Target, a NUDIX domain-containing protein from Bacteroidota: MERAPQFNVRVYGLLIDSARRVLVSDEFIRGAYFTKFPGGGLEFGEGTRDCLKREFMEETGLDVQIGSHIYTTDFFQISAFNNKDQIISIYYFVHAAEPVNLVTHHVPFAFEPWQVADNNGTAEAFRWIGWDELTVDTVSLPIDKVVVSIVTSGQVTLPWE

Starting design, a 74-residue minibinder: GVTPEHLRGLAFAVKSNLGAAIKFLYEEFGLNKREREIFARLIQRLILEGRTSKEIAEEALEKMKNFPEFIREN

This is the structural model for those sequences.
Amino acid sequence: MERAPQFNVRVYGLLIDSARRVLVSDEFIRGAYFTKFPGGGLEFGEGTRDCLKREFMEETGLDVQIGSHIYTTDFFQISAFNNKDQIISIYYFVHAAEPVNLVTHHVPFAFEPWQVADNNGTAEAFRWIGWDELTVDTVSLPIDKVVVSIVTSGQVTLPWE
Amino acid sequence: GVTPEHLRGLAFAVKSNLGAAIKFLYEEFGLNKREREIFARLIQRLILEGRTSKEIAEEALEKMKNFPEFIREN
Repeated sequence: MERAPQFNVRVYGLLIDSARRVLVSDEFIRGAYFTKFPGGGLEFGEGTRDCLKREFMEETGLDVQIGSHIYTTDFFQISAFNNKDQIISIYYFVHAAEPVNLVTHHVPFAFEPWQVADNNGTAEAFRWIGWDELTVDTVSLPIDKVVVSIVTSGQVTLPWE
Repeated sequence: GVTPEHLRGLAFAVKSNLGAAIKFLYEEFGLNKREREIFARLIQRLILEGRTSKEIAEEALEKMKNFPEFIREN
């Protein structure tokens, strides 16, 4: 296939609860493990905030409110998935009504053996990370590490400030 | 149409999580954004009610059979 490279806009959210815990997604994708913030691809006919609301509904079943913008990537990056498309990643703070009705785990990559036995699809599990425990090593991908650095270094106003 | 393979596949995806289930439905049935949201709300409710992955897949696929009416009502 010789299709032209495309721009792929991805939108992600830092959902932080009243106990100052941030939600992360542990994912198994075709034999590889990633810890990421929830989100996904922008589709035609929606704004970036609407995209993130939709992605949270599809992934977590939560109705969320989109807070302030955190960061939009300003450097060139190629999709790790297809090695062709140029990625622009956009991050927001996110809020949900409490109690948050979502199954979460206390251990990373809390998958049953059958979920990861062969490269037969994807698996996803959610964890809360206390703000004081959040570091660049919490997340797997370079752009997520940049965002963690931004939000933990005093560069942006946090939702409880 | 809906097949026995769809039931097994969706049940497998639901057993993993909501996101996997919605990805399955999107890939197999071509759901648009509104439709994915409607099914996400249905499947999440059933998960929270403690229904089994097979029961959830059965109900979701039953709604696929009555797709126009189910979407209109939501």

The site centred on target residues R54, M57, E58 and T60, together with loops carrying E43, F44, G61, D63 and N101. Binder helix 3 covered most of this surface, helped by L18 and I22 of helix 2. Binder helix 1 lay against target W114 and Q115, and the following loop reached target E124. All structures and binding effects were computed, and none of the binders was made or assayed. Each design was compared with the working design, the best up to that point.

Design 1 carried R36N. Binder R36, in helix 3, formed salt bridges with target E43 and E58, close to the like charge of target R54. Introducing the mutation gave much looser predicted binding. The variant could not be placed reliably, probably because a short, neutral asparagine could not bridge the two carboxylates.

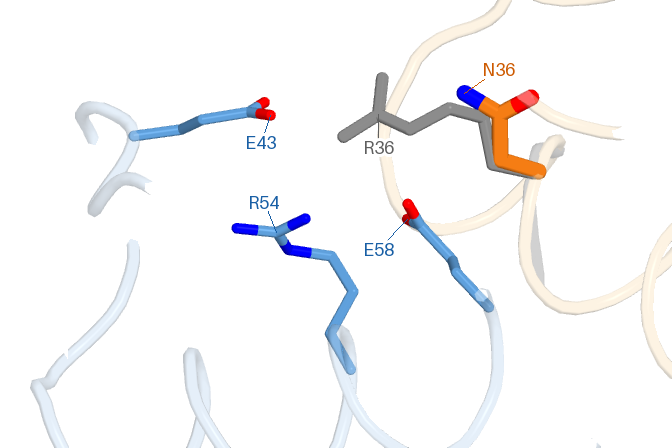
R36N overlaid on the earlier pose, with the old side chain in gray, the new one in orange and target E43, R54 and E58 in blue. Each close-up shows one of several predicted models, with close polar atoms joined by dashes; a bond that most other predictions lack is treated as absent in the text.

Design 2 carried N17S, at a binder loop residue that hydrogen-bonded to the backbone of target E124. After this mutation, predicted affinity was higher, and the variant became the working design. S17 only grazed target E124, while binder E37 gained contact with target R54. The smaller residue may have let the binder settle better, although the contacts did not establish this.

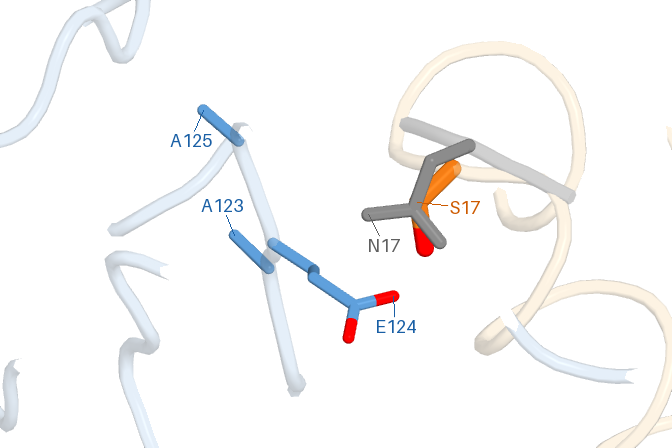
N17S with target A123, E124 and A125.

Design 3 carried F12R in helix 1, where binder F12 rested against target W114. Relative to the working design, modelled affinity fell sharply. No dependable binding mode emerged, which suggested that a flexible, charged side chain could not reproduce the fit of the phenyl ring against the indole.

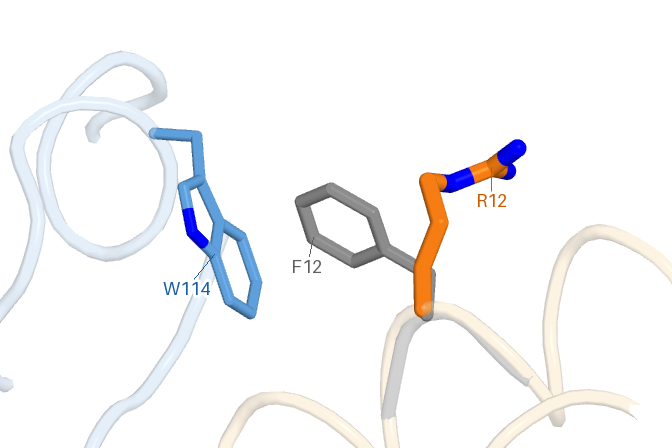
F12R overlaid on the earlier pose, with target W114.

Design 4 carried A40E in helix 3, where binder A40 sat against target M57. The variant was predicted to bind far more loosely than the working design, and its placement was uncertain. Glutamate probably brought too much bulk, as well as a charge, into a space suited to a methyl group.

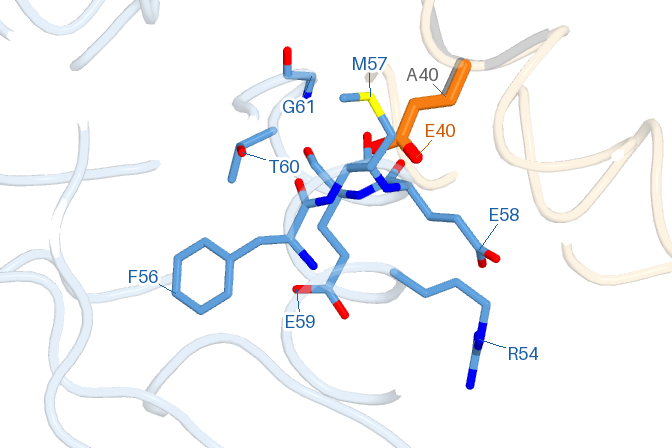
A40E overlaid on the earlier pose, with target R54 and F56 through G61.

Design 5 combined F12A and R41A. Binder F12 contacted target W114, while binder R41 lay along target M57 and formed a salt bridge with target D63. The pair was computed to be strongly affinity-reducing, and no reliable complex was obtained. Both truncations presumably removed useful contacts, but their effects could not be separated.

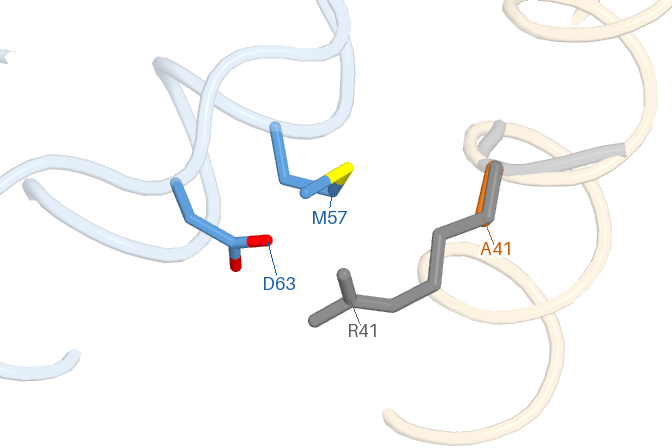
R41A overlaid on the earlier pose, with target M57 and D63.

Design 6 carried L48Y in helix 3, where binder L48 touched target N101. In the prediction, this variant bound much less tightly than the working design. Y48 contacted target N101 and L102, binder K15 gained a backbone hydrogen bond with target Q115, and binder K33 exchanged packing against target E46 for a salt bridge. These contacts did not explain the loss, though the large ring may have been hard to accommodate.

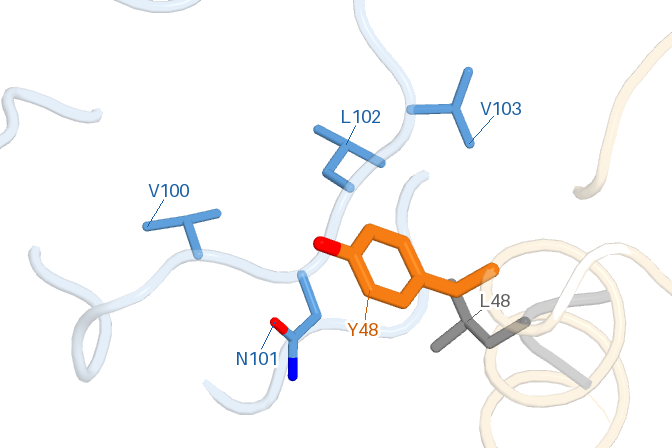
L48Y with target V100, N101, L102 and V103.

Design 7 combined F12W and K23L. Binder F12 lay against target W114, and binder K23, in helix 2, only brushed target T122. Introducing both gave much looser predicted binding, with no trustworthy pose. Tryptophan may have been too large, or leucine ill suited to a polar neighbour, but neither mutation was examined alone.

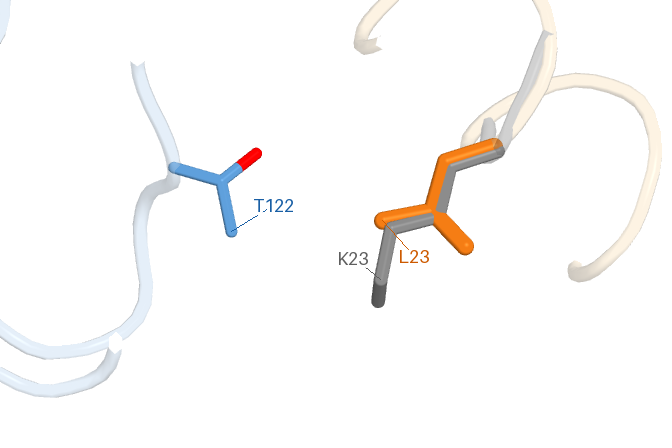
K23L overlaid on the earlier pose, with target T122.

Design 8 carried E37V in helix 3, where binder E37 contacted target R54 and M57. After the mutation, predicted affinity was higher, and E37V joined N17S in the working design. V37 kept both contacts. A compact hydrophobic residue plausibly suited the methionine and the aliphatic part of the arginine, and it removed a negative charge that had been near target D63 in the starting complex.

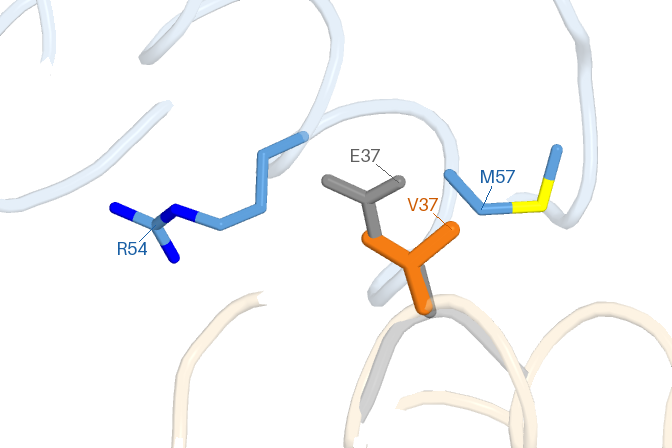
E37V with target R54 and M57.

Design 9 carried Q44S in helix 3. Binder Q44 had initially hydrogen-bonded to the backbone of target T60 and N101, but in the working design it simply rested on target G61. Modelled affinity stayed level, and the mutation was not kept. S44 scarcely reached target T60 and G61, implying that the longer side chain had added little.

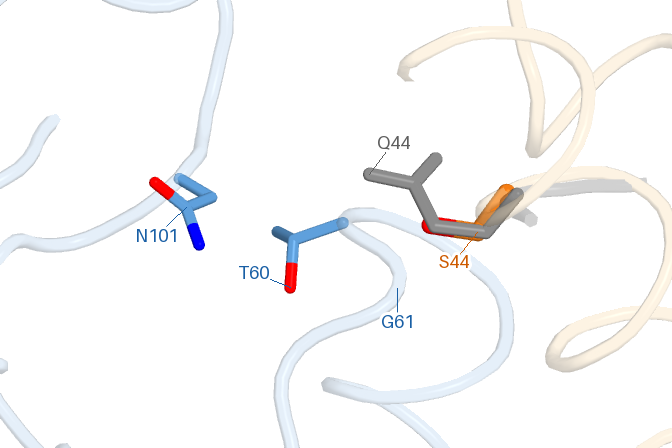
Q44S with target T60, G61 and N101.

Design 10 carried L48Q, again replacing the binder leucine beside target N101. The variant was predicted to be on par with the working design, which was retained. Q48 preserved the contact, so this position apparently accepted a polar residue of about leucine's size.

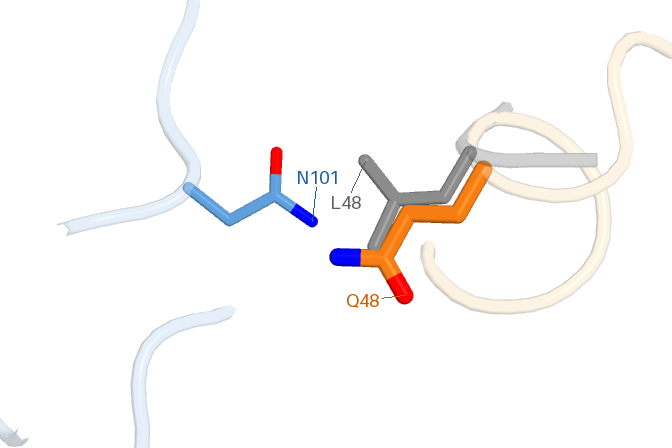
L48Q with target N101.

Design 11 carried M64I in helix 4, where binder M64 made no persistent contact with the target. The mutation was computed to be affinity-neutral and was left out. I64 also stayed off the interface, which probably accounted for the result.

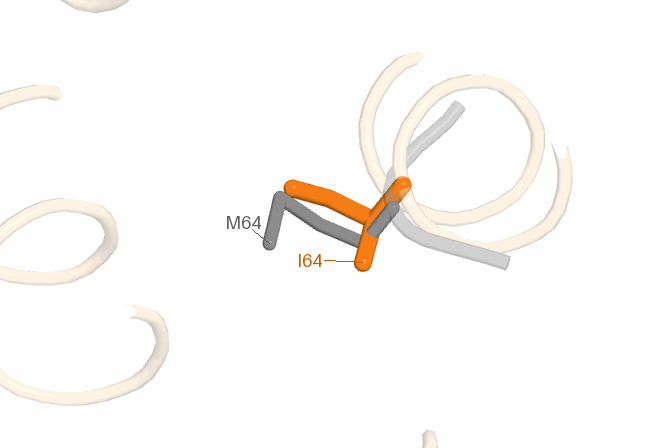
M64I, with no target residue near enough to be drawn.

Design 12 combined S16H and A40N. Binder S16 touched target W114 and hydrogen-bonded to target Q115, while binder A40 met target M57. This variant was expected to bind far less tightly than the working design, and its orientation was unresolved. Crowding at binder position 40 would agree with A40E, but the histidine could also have been responsible.

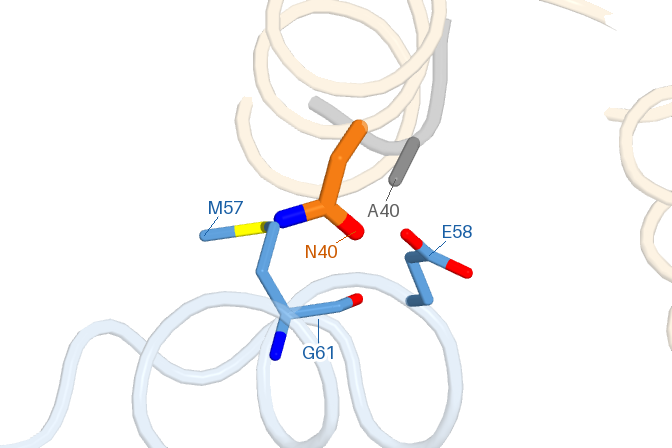
A40N overlaid on the earlier pose, with target M57, E58 and G61.

Design 13 carried K15R in helix 1, where binder K15 lay against target W114. Introducing arginine left predicted binding steady, and lysine was retained. R15 made the same contact, probably because either long, basic side chain could lie along the indole.

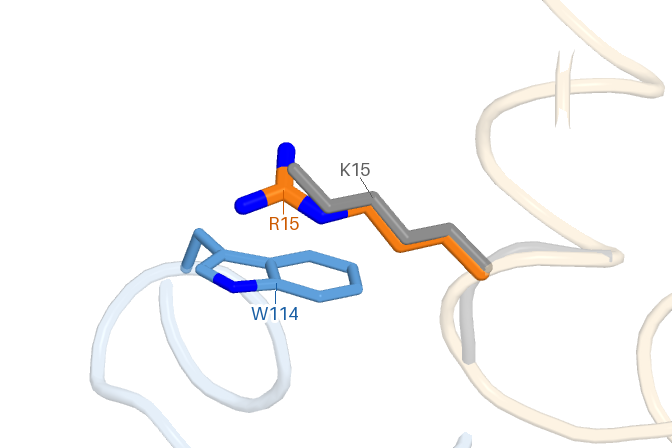
K15R with target W114.

Design 14 combined K23R and F67K. Binder K23 made only glancing contact with target T122, and binder F67, in helix 5, had no stable target contact. After these mutations, predicted affinity was higher, and both entered the working design. R23 hydrogen-bonded to target T122 and formed a salt bridge with target E124, whereas K67 remained off the interface. The guanidinium group was thus the likelier source of the gain, although no design isolated it.

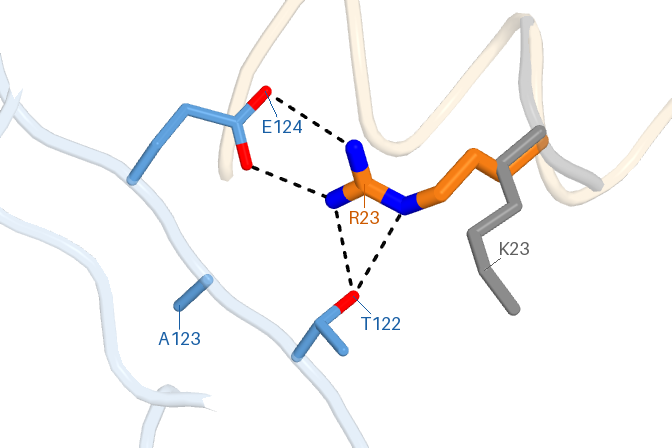
K23R with target T122, A123 and E124.

Design 15 carried R36G, replacing the binder arginine that paired with target E43 and E58. Modelled affinity fell relative to the working design. G36 retained only marginal contact with target E58. As with R36N, loss of the salt bridges was the likely cause, though the contacts did not show why the penalty was smaller here.

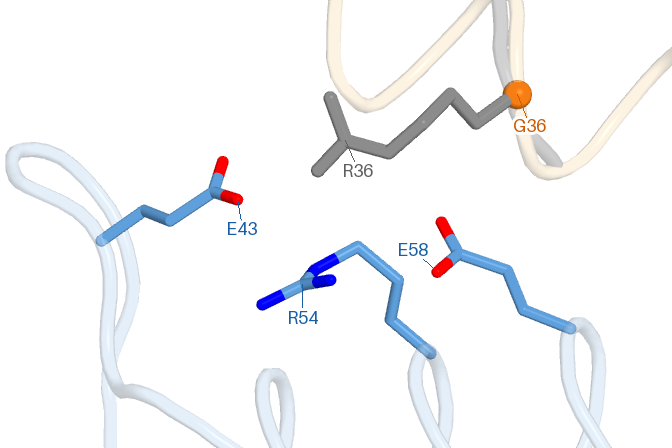
R36G with target E43, R54 and E58.

Design 16 carried K33Y in helix 3. Binder K33 contacted target E43, E46 and R54 and hydrogen-bonded to the backbone of target F44. The variant was predicted to bind far more loosely than the working design. Y33 touched only target R54, and binder S17 lost a hydrogen bond that it had by then formed with target E124. A rigid, neutral ring probably could not follow lysine into this acidic loop.

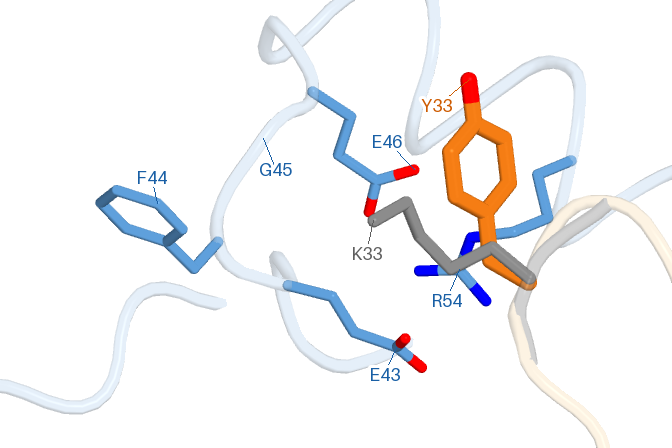
K33Y with target E43, F44, G45, E46 and R54.

The best design overall was design 14, which carried N17S, K23R, E37V and F67K. Its interface was modelled with confidence, and its predicted binding was far better than that of the starting design.

Final sequence: GVTPEHLRGLAFAVKSSLGAAIRFLYEEFGLNKRERVIFARLIQRLILEGRTSKEIAEEALEKMKNKPEFIREN

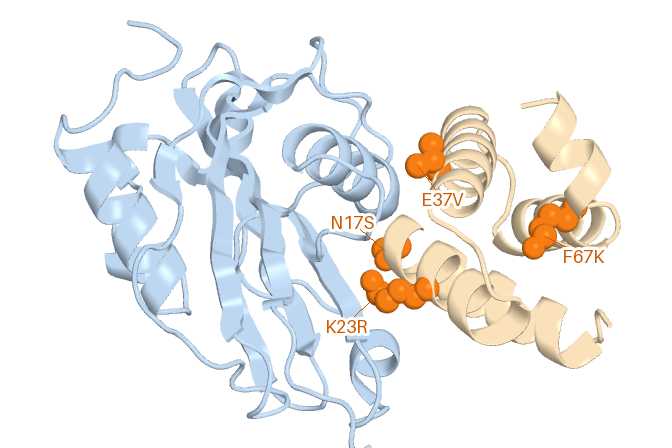
The final complex, with the target in pale blue, the binder in pale orange and side chains that differ from the start as orange spheres.

Against this target, the predictions favoured long, basic binder side chains facing the acidic residues: K33 at the target loop from E43 to E46, and R36 between target E43 and E58. Binder R23 at target E124 and binder R41 at target D63 fitted the same pattern, although both positions were changed only in pairs. Beside target R54 and M57, the preference was for compact, nonpolar residues, valine at binder position 37 and alanine at 40. Phenylalanine was favoured at binder position 12, against target W114, and serine at 17, beside target E124. Binder positions 15, 44 and 64 tolerated the substitutions tried, and 48 accepted leucine or glutamine. The predictions argued against shortening binder R36, enlarging A40, replacing F12 with arginine, or placing tyrosine at 33 or 48.